# Shaping a minibinder for a TfoX N-terminal domain

The site on this TfoX N-terminal domain-containing protein from Candidatus Levybacteria mixes aromatic and aliphatic side chains with lysines and arginines. The chemical problem is to cover the greasy surface while accommodating the charged and polar groups around it. All structures and binding effects described here come from computation, and none has been measured.

Target sequence: MELKDLLVEQIETLGQIRFSNSFGWICVYTGKNLFAGYKVVDNNILLLWLILSPDEFKNSLDEGFIKFDFGKTWAEIEITGEDDIQRIIPFLKNAFDYSKEREQIKKLK

Starting binder, a helical protein of 81 residues: SEEIKKEVLAISDEELEKEFVEALSYPSFRKYAKISYDEFLEEMRKQGIKPSDLTLKDFLRYLKKDKPDAVKFFLEFLESQ

Predicted starting complex, target first:
Amino acid sequence: MELKDLLVEQIETLGQIRFSNSFGWICVYTGKNLFAGYKVVDNNILLLWLILSPDEFKNSLDEGFIKFDFGKTWAEIEITGEDDIQRIIPFLKNAFDYSKEREQIKKLK
Amino acid sequence: SEEIKKEVLAISDEELEKEFVEALSYPSFRKYAKISYDEFLEEMRKQGIKPSDLTLKDFLRYLKKDKPDAVKFFLEFLESQ
């Protein structure tokens, strides 16, 4: 199973998922909530970014993520093996859950 | 999705252009905007439309109609700044 297939499998486990190509990324939605994006780079390396809650963003920096240039709590990581897939699972779940919180915050403003 | 498309179609062309120009002021966005614009040009070429006949307004109308997720993405980018 290719590394991309393992990532997609983990993403789809979260719930109802929709993928859409935007600006060179495969962007990941639940409903209308954007929470992640990935792409395959040279040498079968995946680049993944997640929109994390502020606390989990801080935690992600201890796990090999770095800030992604698109926003304050957008974190990116290079995925090169199955161990990387396993390490990011909690962060995928946080991004998914946080996207729902962000939607509720927007409604209150 | 149809929810995103409905939401995006409600944005005026003038407001959308203003927001996209704002997004282009950020270097982190520009290279990805070019990727999307090149995809638009290829789609227009398939329809027999030459690049010299196309404008930024044509591109944004294309996104609004055919790629509303891309509009949602760059608006999310702006909100994250």

Each variant is compared with the template, the best design so far. Edits always refer to binder residues.

## Helix 5 and the target's hydrophobic surface

What does F73M, in binder helix 5, do?

Result: Predicted binding is reduced. Binder F73 nestles among target S22, F23, C27, L34, W49, F70 and W74. Methionine keeps much of this packing but loses L34 and W74, suggesting that a flexible chain fills the space less well than a broad ring.

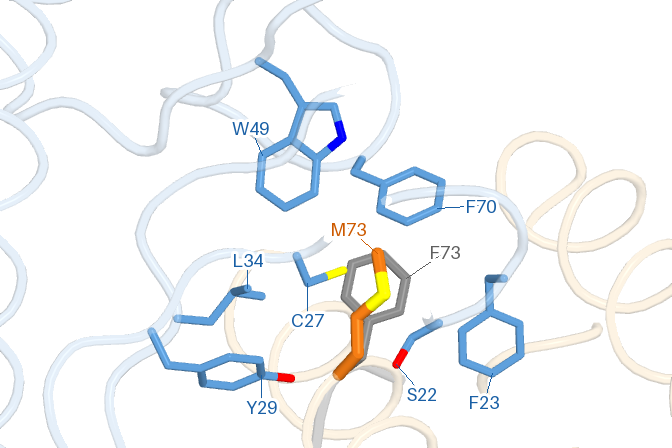
F73M near target F23, L34, W49 and F70, with the old side chain in gray, the new one in orange and target residues in blue. These views use one predicted model apiece and draw its polar contacts as dashes; the discussion ignores those that don't recur across predictions.

How does leucine fare at the same position, in F73L?

Result: Computed binding goes down. Leucine reaches only target S22 and F23. As with methionine, being hydrophobic seems insufficient without the reach and flat face of phenylalanine.

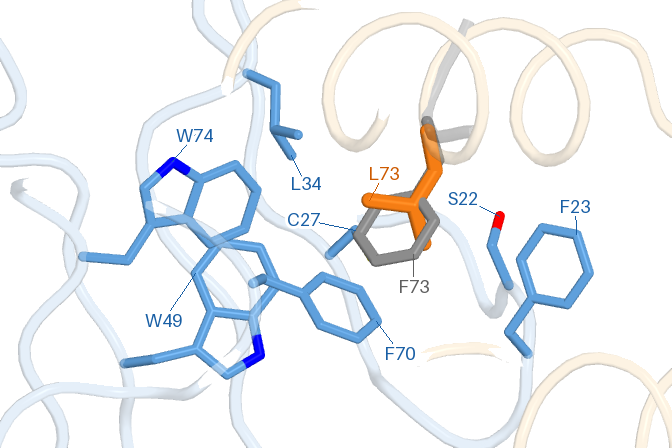
F73L with target S22, F23, C27, L34, W49, F70 and W74.

## Around target Y29 and F23

What happens with I4E, in helix 1?

Result: The edit is expected to reduce affinity greatly. Binder I4 rests against target Y29 and K32, whereas the glutamate variant yields no reliable binding arrangement. An acid might seem to suit the lysine, but nonpolar packing probably matters more here.

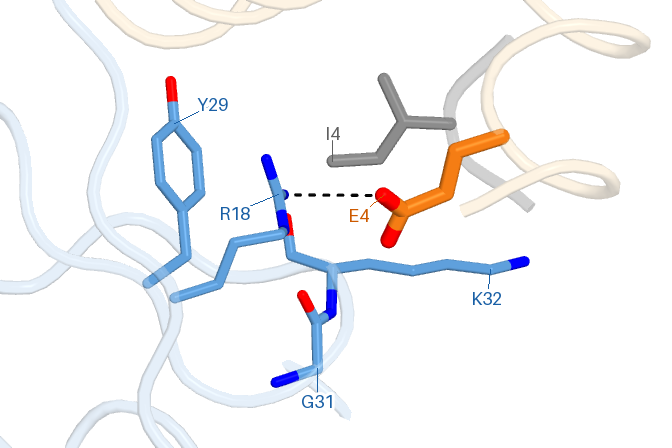
I4E near target R18, Y29, G31 and K32.

What is the effect of Y32E, in helix 3?

Result: The modelled interface deteriorates. Binder Y32 touches target F23, W25 and F70, while glutamate retains only F23. The cost could come from the lost packing or from placing a charge beside aromatic rings.

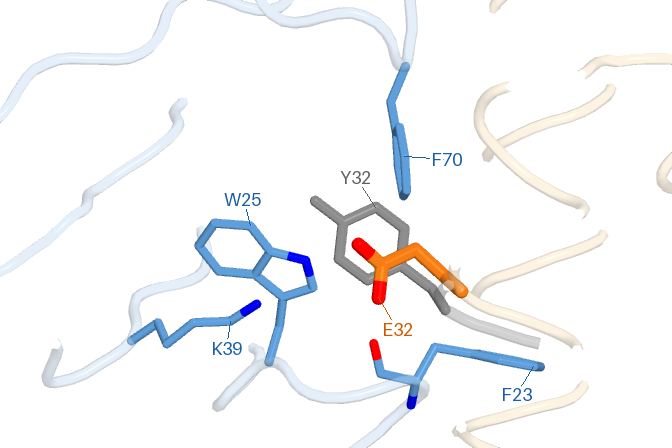
Y32E beside target F23, W25, K39 and F70.

How does the binder respond to D69S, in helix 5?

Result: Computed binding goes down sharply. Binder D69 forms a salt bridge with target R18, hydrogen-bonds to S20, packs against S20 and Y29, and makes a backbone hydrogen bond with Y29. With serine, the complex cannot be modelled with confidence. A short, neutral side chain presumably cannot sustain this network.

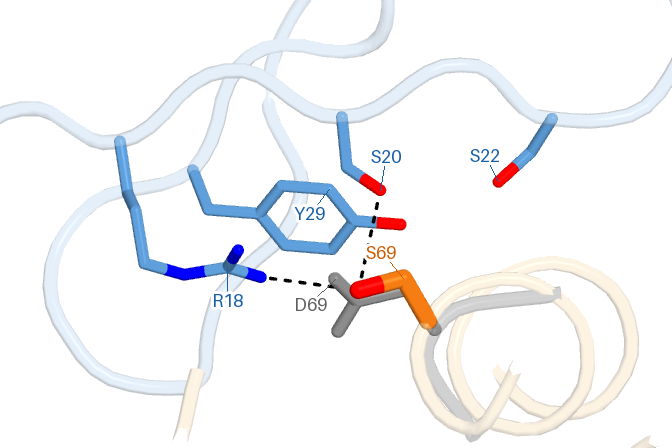
D69S with target R18, S20, S22 and Y29.

What does adding a hydroxyl through F74Y, also in helix 5, do?

Result: It is predicted to be harmful. Both the old and new rings lie against target F23, so the contacts do not explain the difference. The hydroxyl may be awkward in nonpolar surroundings.

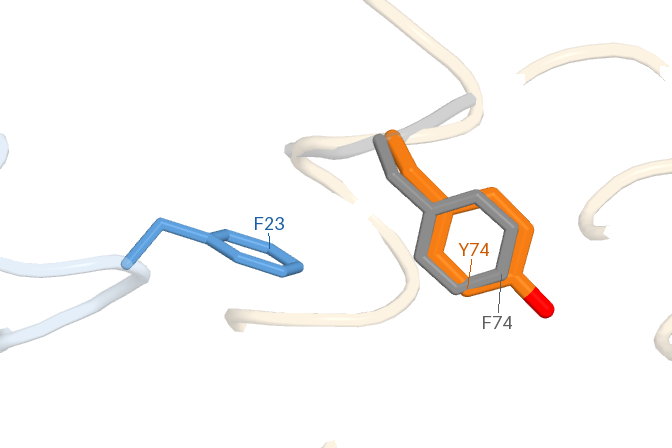
F74Y next to target F23.

How does D69T compare with the template?

Result: Predicted binding is greatly reduced, and no dependable pose emerges. Like serine, threonine offers a hydroxyl but no charge to pair with target R18, which is a likely cause.

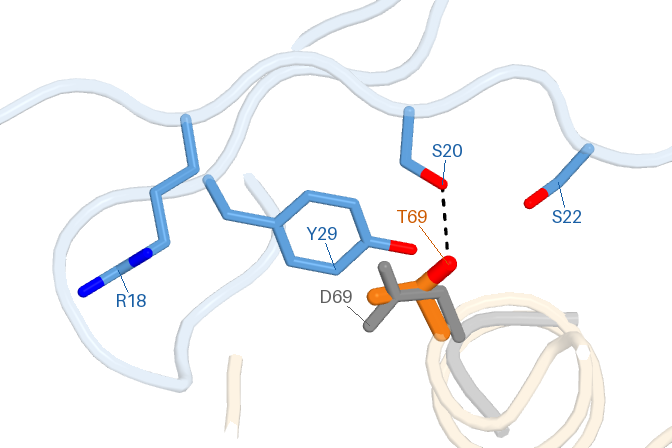
D69T near target R18, S20, S22 and Y29.

What follows from trimming a side chain with Y32A?

Result: Predicted binding is essentially unchanged, and the template stays as it is. Alanine keeps target F23 and gives up W25 and F70, while binder S80 gains a backbone-to-backbone hydrogen bond with target K72. Glutamate sheds the same ring contacts, so its penalty more likely arises from its charge.

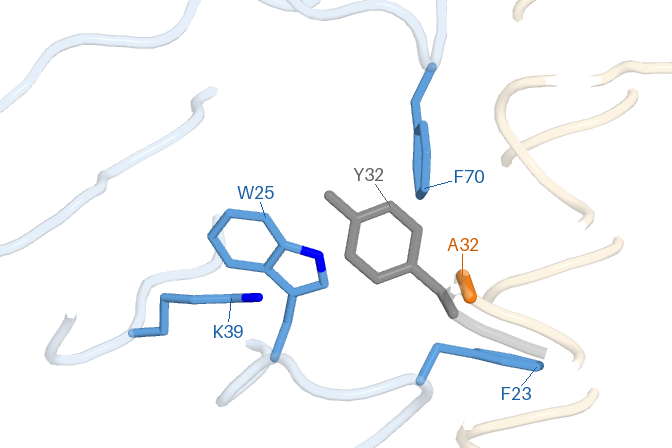
Y32A with target F23, W25, K39 and F70.

What about the longer acid in D69E?

Result: This edit is expected to reduce affinity, though less than serine or threonine. Glutamate preserves the salt bridge to target R18, the packing and the backbone bond with Y29, but loses the hydrogen bond to S20. Binder K72 also comes to touch target K32. Charge seems to hold the arrangement together, with aspartate's length giving the closer fit.

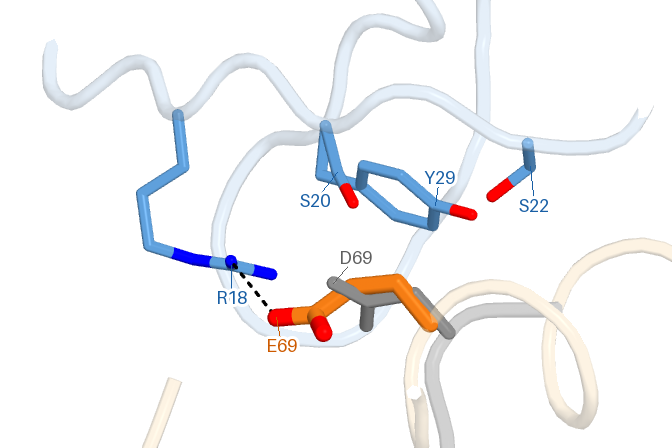
D69E beside target R18, S20, S22 and Y29.

## Along helix 5 and across to helix 1

What does E76Y, in helix 5, do?

Result: Computed binding goes down. Binder E76 packs against target L34 and forms salt bridges with R102 and K106. Tyrosine keeps L34, adds packing with I51, W74 and R102, and hydrogen-bonds to R102. However, the salt bridges disappear, and binder F73 loses touch with target W74. The added packing apparently cannot repay those losses.

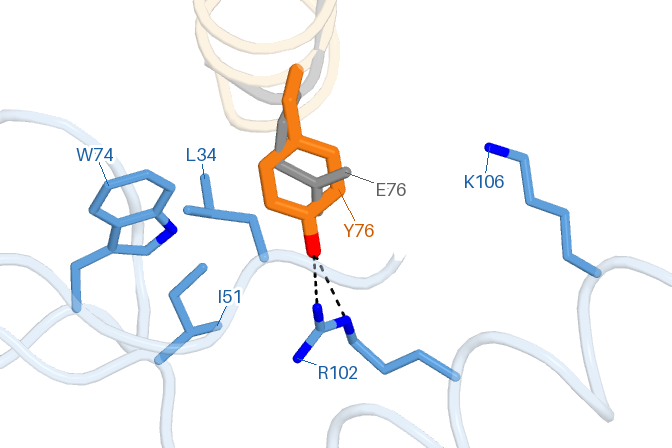
E76Y among target L34, I51, W74, R102 and K106.

How does an aromatic ring fare in helix 1, with I4Y?

Result: The modelled interface deteriorates. Tyrosine still meets target K32 but loses Y29. Together with the glutamate variant, this suggests that the position suits a compact, nonpolar side chain.

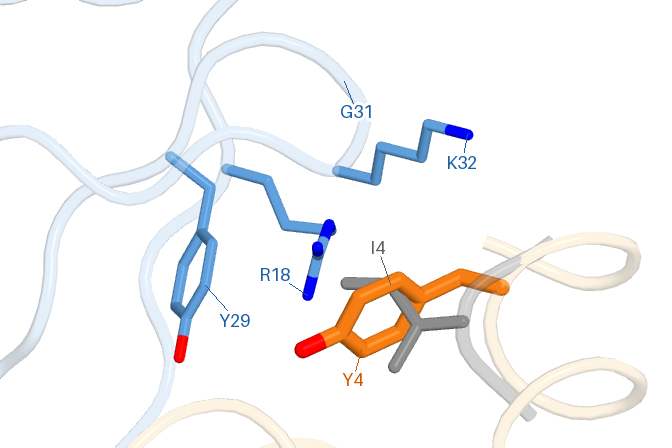
I4Y with target R18, Y29, G31 and K32.

What is the outcome of D69H?

Result: It is predicted to be very harmful, leaving the binder's placement uncertain. Histidine can form hydrogen bonds, but it is bulkier than aspartate and lacks the negative charge that probably secures target R18.

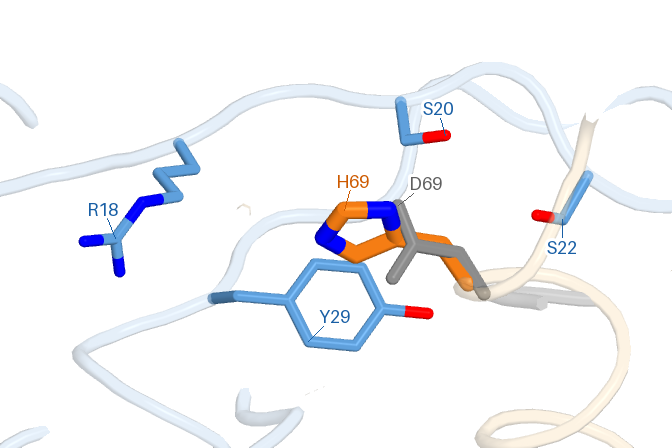
D69H near target R18, S20, S22 and Y29.

What happens with F77Y, further along helix 5?

Result: Predicted binding is strongly reduced. Binder F77 lies against target F70, and the tyrosine variant gives no trustworthy complex to inspect. Its hydroxyl might crowd the site or be buried without a partner, but the contacts cannot settle this.

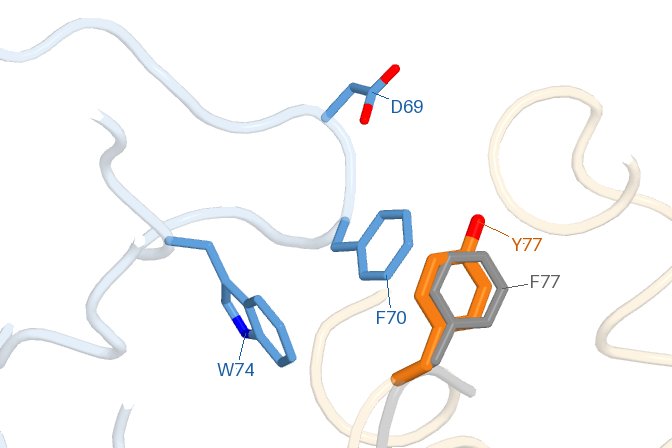
F77Y beside target D69, F70 and W74.

## The target's F23 loop and the adjoining strand

What does S36E, in helix 3, do?

Result: The modelled interface improves greatly, and this variant becomes the template. Serine only packs against target F23, whereas glutamate also hydrogen-bonds to that residue's backbone. Binder K67 gains a hydrogen bond to the backbone of target N21 as well. The longer side chain probably reaches a backbone NH that serine cannot, helping to seat the binder against this loop.

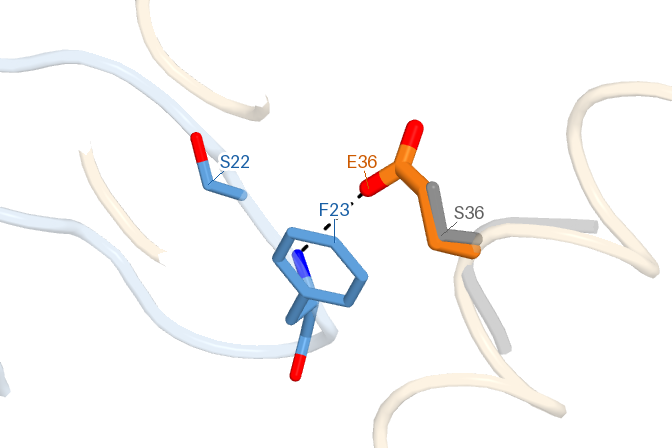
S36E with target S22 and F23.

How does D69N fare on the template carrying E36?

Result: Computed binding goes down steeply, with no credible bound arrangement. Asparagine nearly matches aspartate in shape but is neutral, making this the clearest sign that the position needs a negative charge facing target R18.

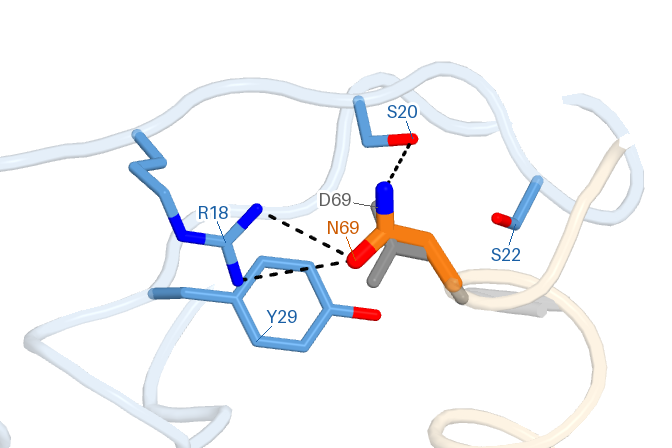
D69N near target R18, S20, S22 and Y29.

What does Y32A do with E36 in place?

Result: It is expected to enhance affinity and is carried forward. As before, alanine keeps target F23 and loses W25 and F70, while binder S80 gains the backbone bond with target K72. These changes do not explain why the outcome differs this time. Positions 32 and 36 are about a helical turn apart, so removing the ring may let E36 settle more comfortably.

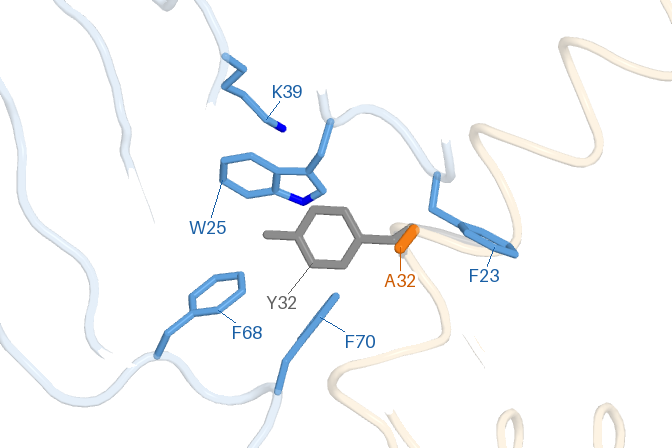
Y32A with target F23, W25, K39, F68 and F70.

## The complete interface

The best design overall is Y32A/S36E. Its predicted binding is greatly improved over the start, and its interface is modelled with confidence.

Final binder: SEEIKKEVLAISDEELEKEFVEALSYPSFRKAAKIEYDEFLEEMRKQGIKPSDLTLKDFLRYLKKDKPDAVKFFLEFLESQ

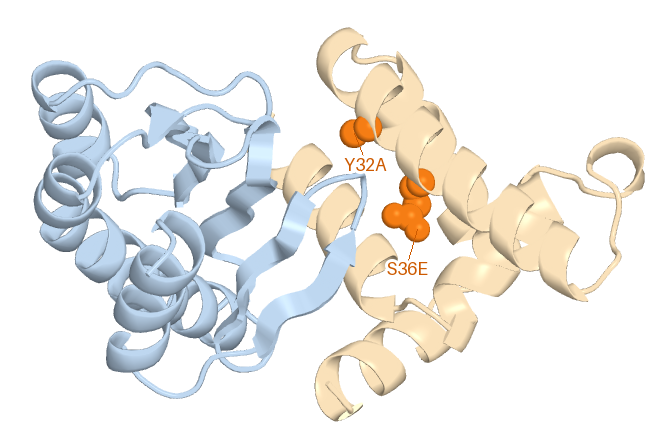
The whole final complex, with the target in pale blue, the binder in pale orange and the side chains changed by Y32A/S36E as orange spheres.

## What this target wants from a binder

The predictions favor a core of phenylalanines on helix 5: binder F73 in the hydrophobic patch around target W49, F74 against target F23, and F77 against target F70. They disfavor methionine or leucine at 73 and tyrosine at 74 or, especially, 77.

Around that core, they favor precisely placed acids. Binder D69 pairs with target R18 and S20, where glutamate is a poorer fit and serine, threonine, histidine and asparagine are all far poorer. Binder E76 meets target R102 and K106, a pairing that tyrosine's extra packing does not replace, and binder E36 reaches the backbone of target F23.

Beside the target's aromatic rings, the models prefer modest nonpolar side chains: isoleucine at binder position 4 and, once E36 is present, alanine at 32. Glutamate is best avoided at both, as is tyrosine at 4.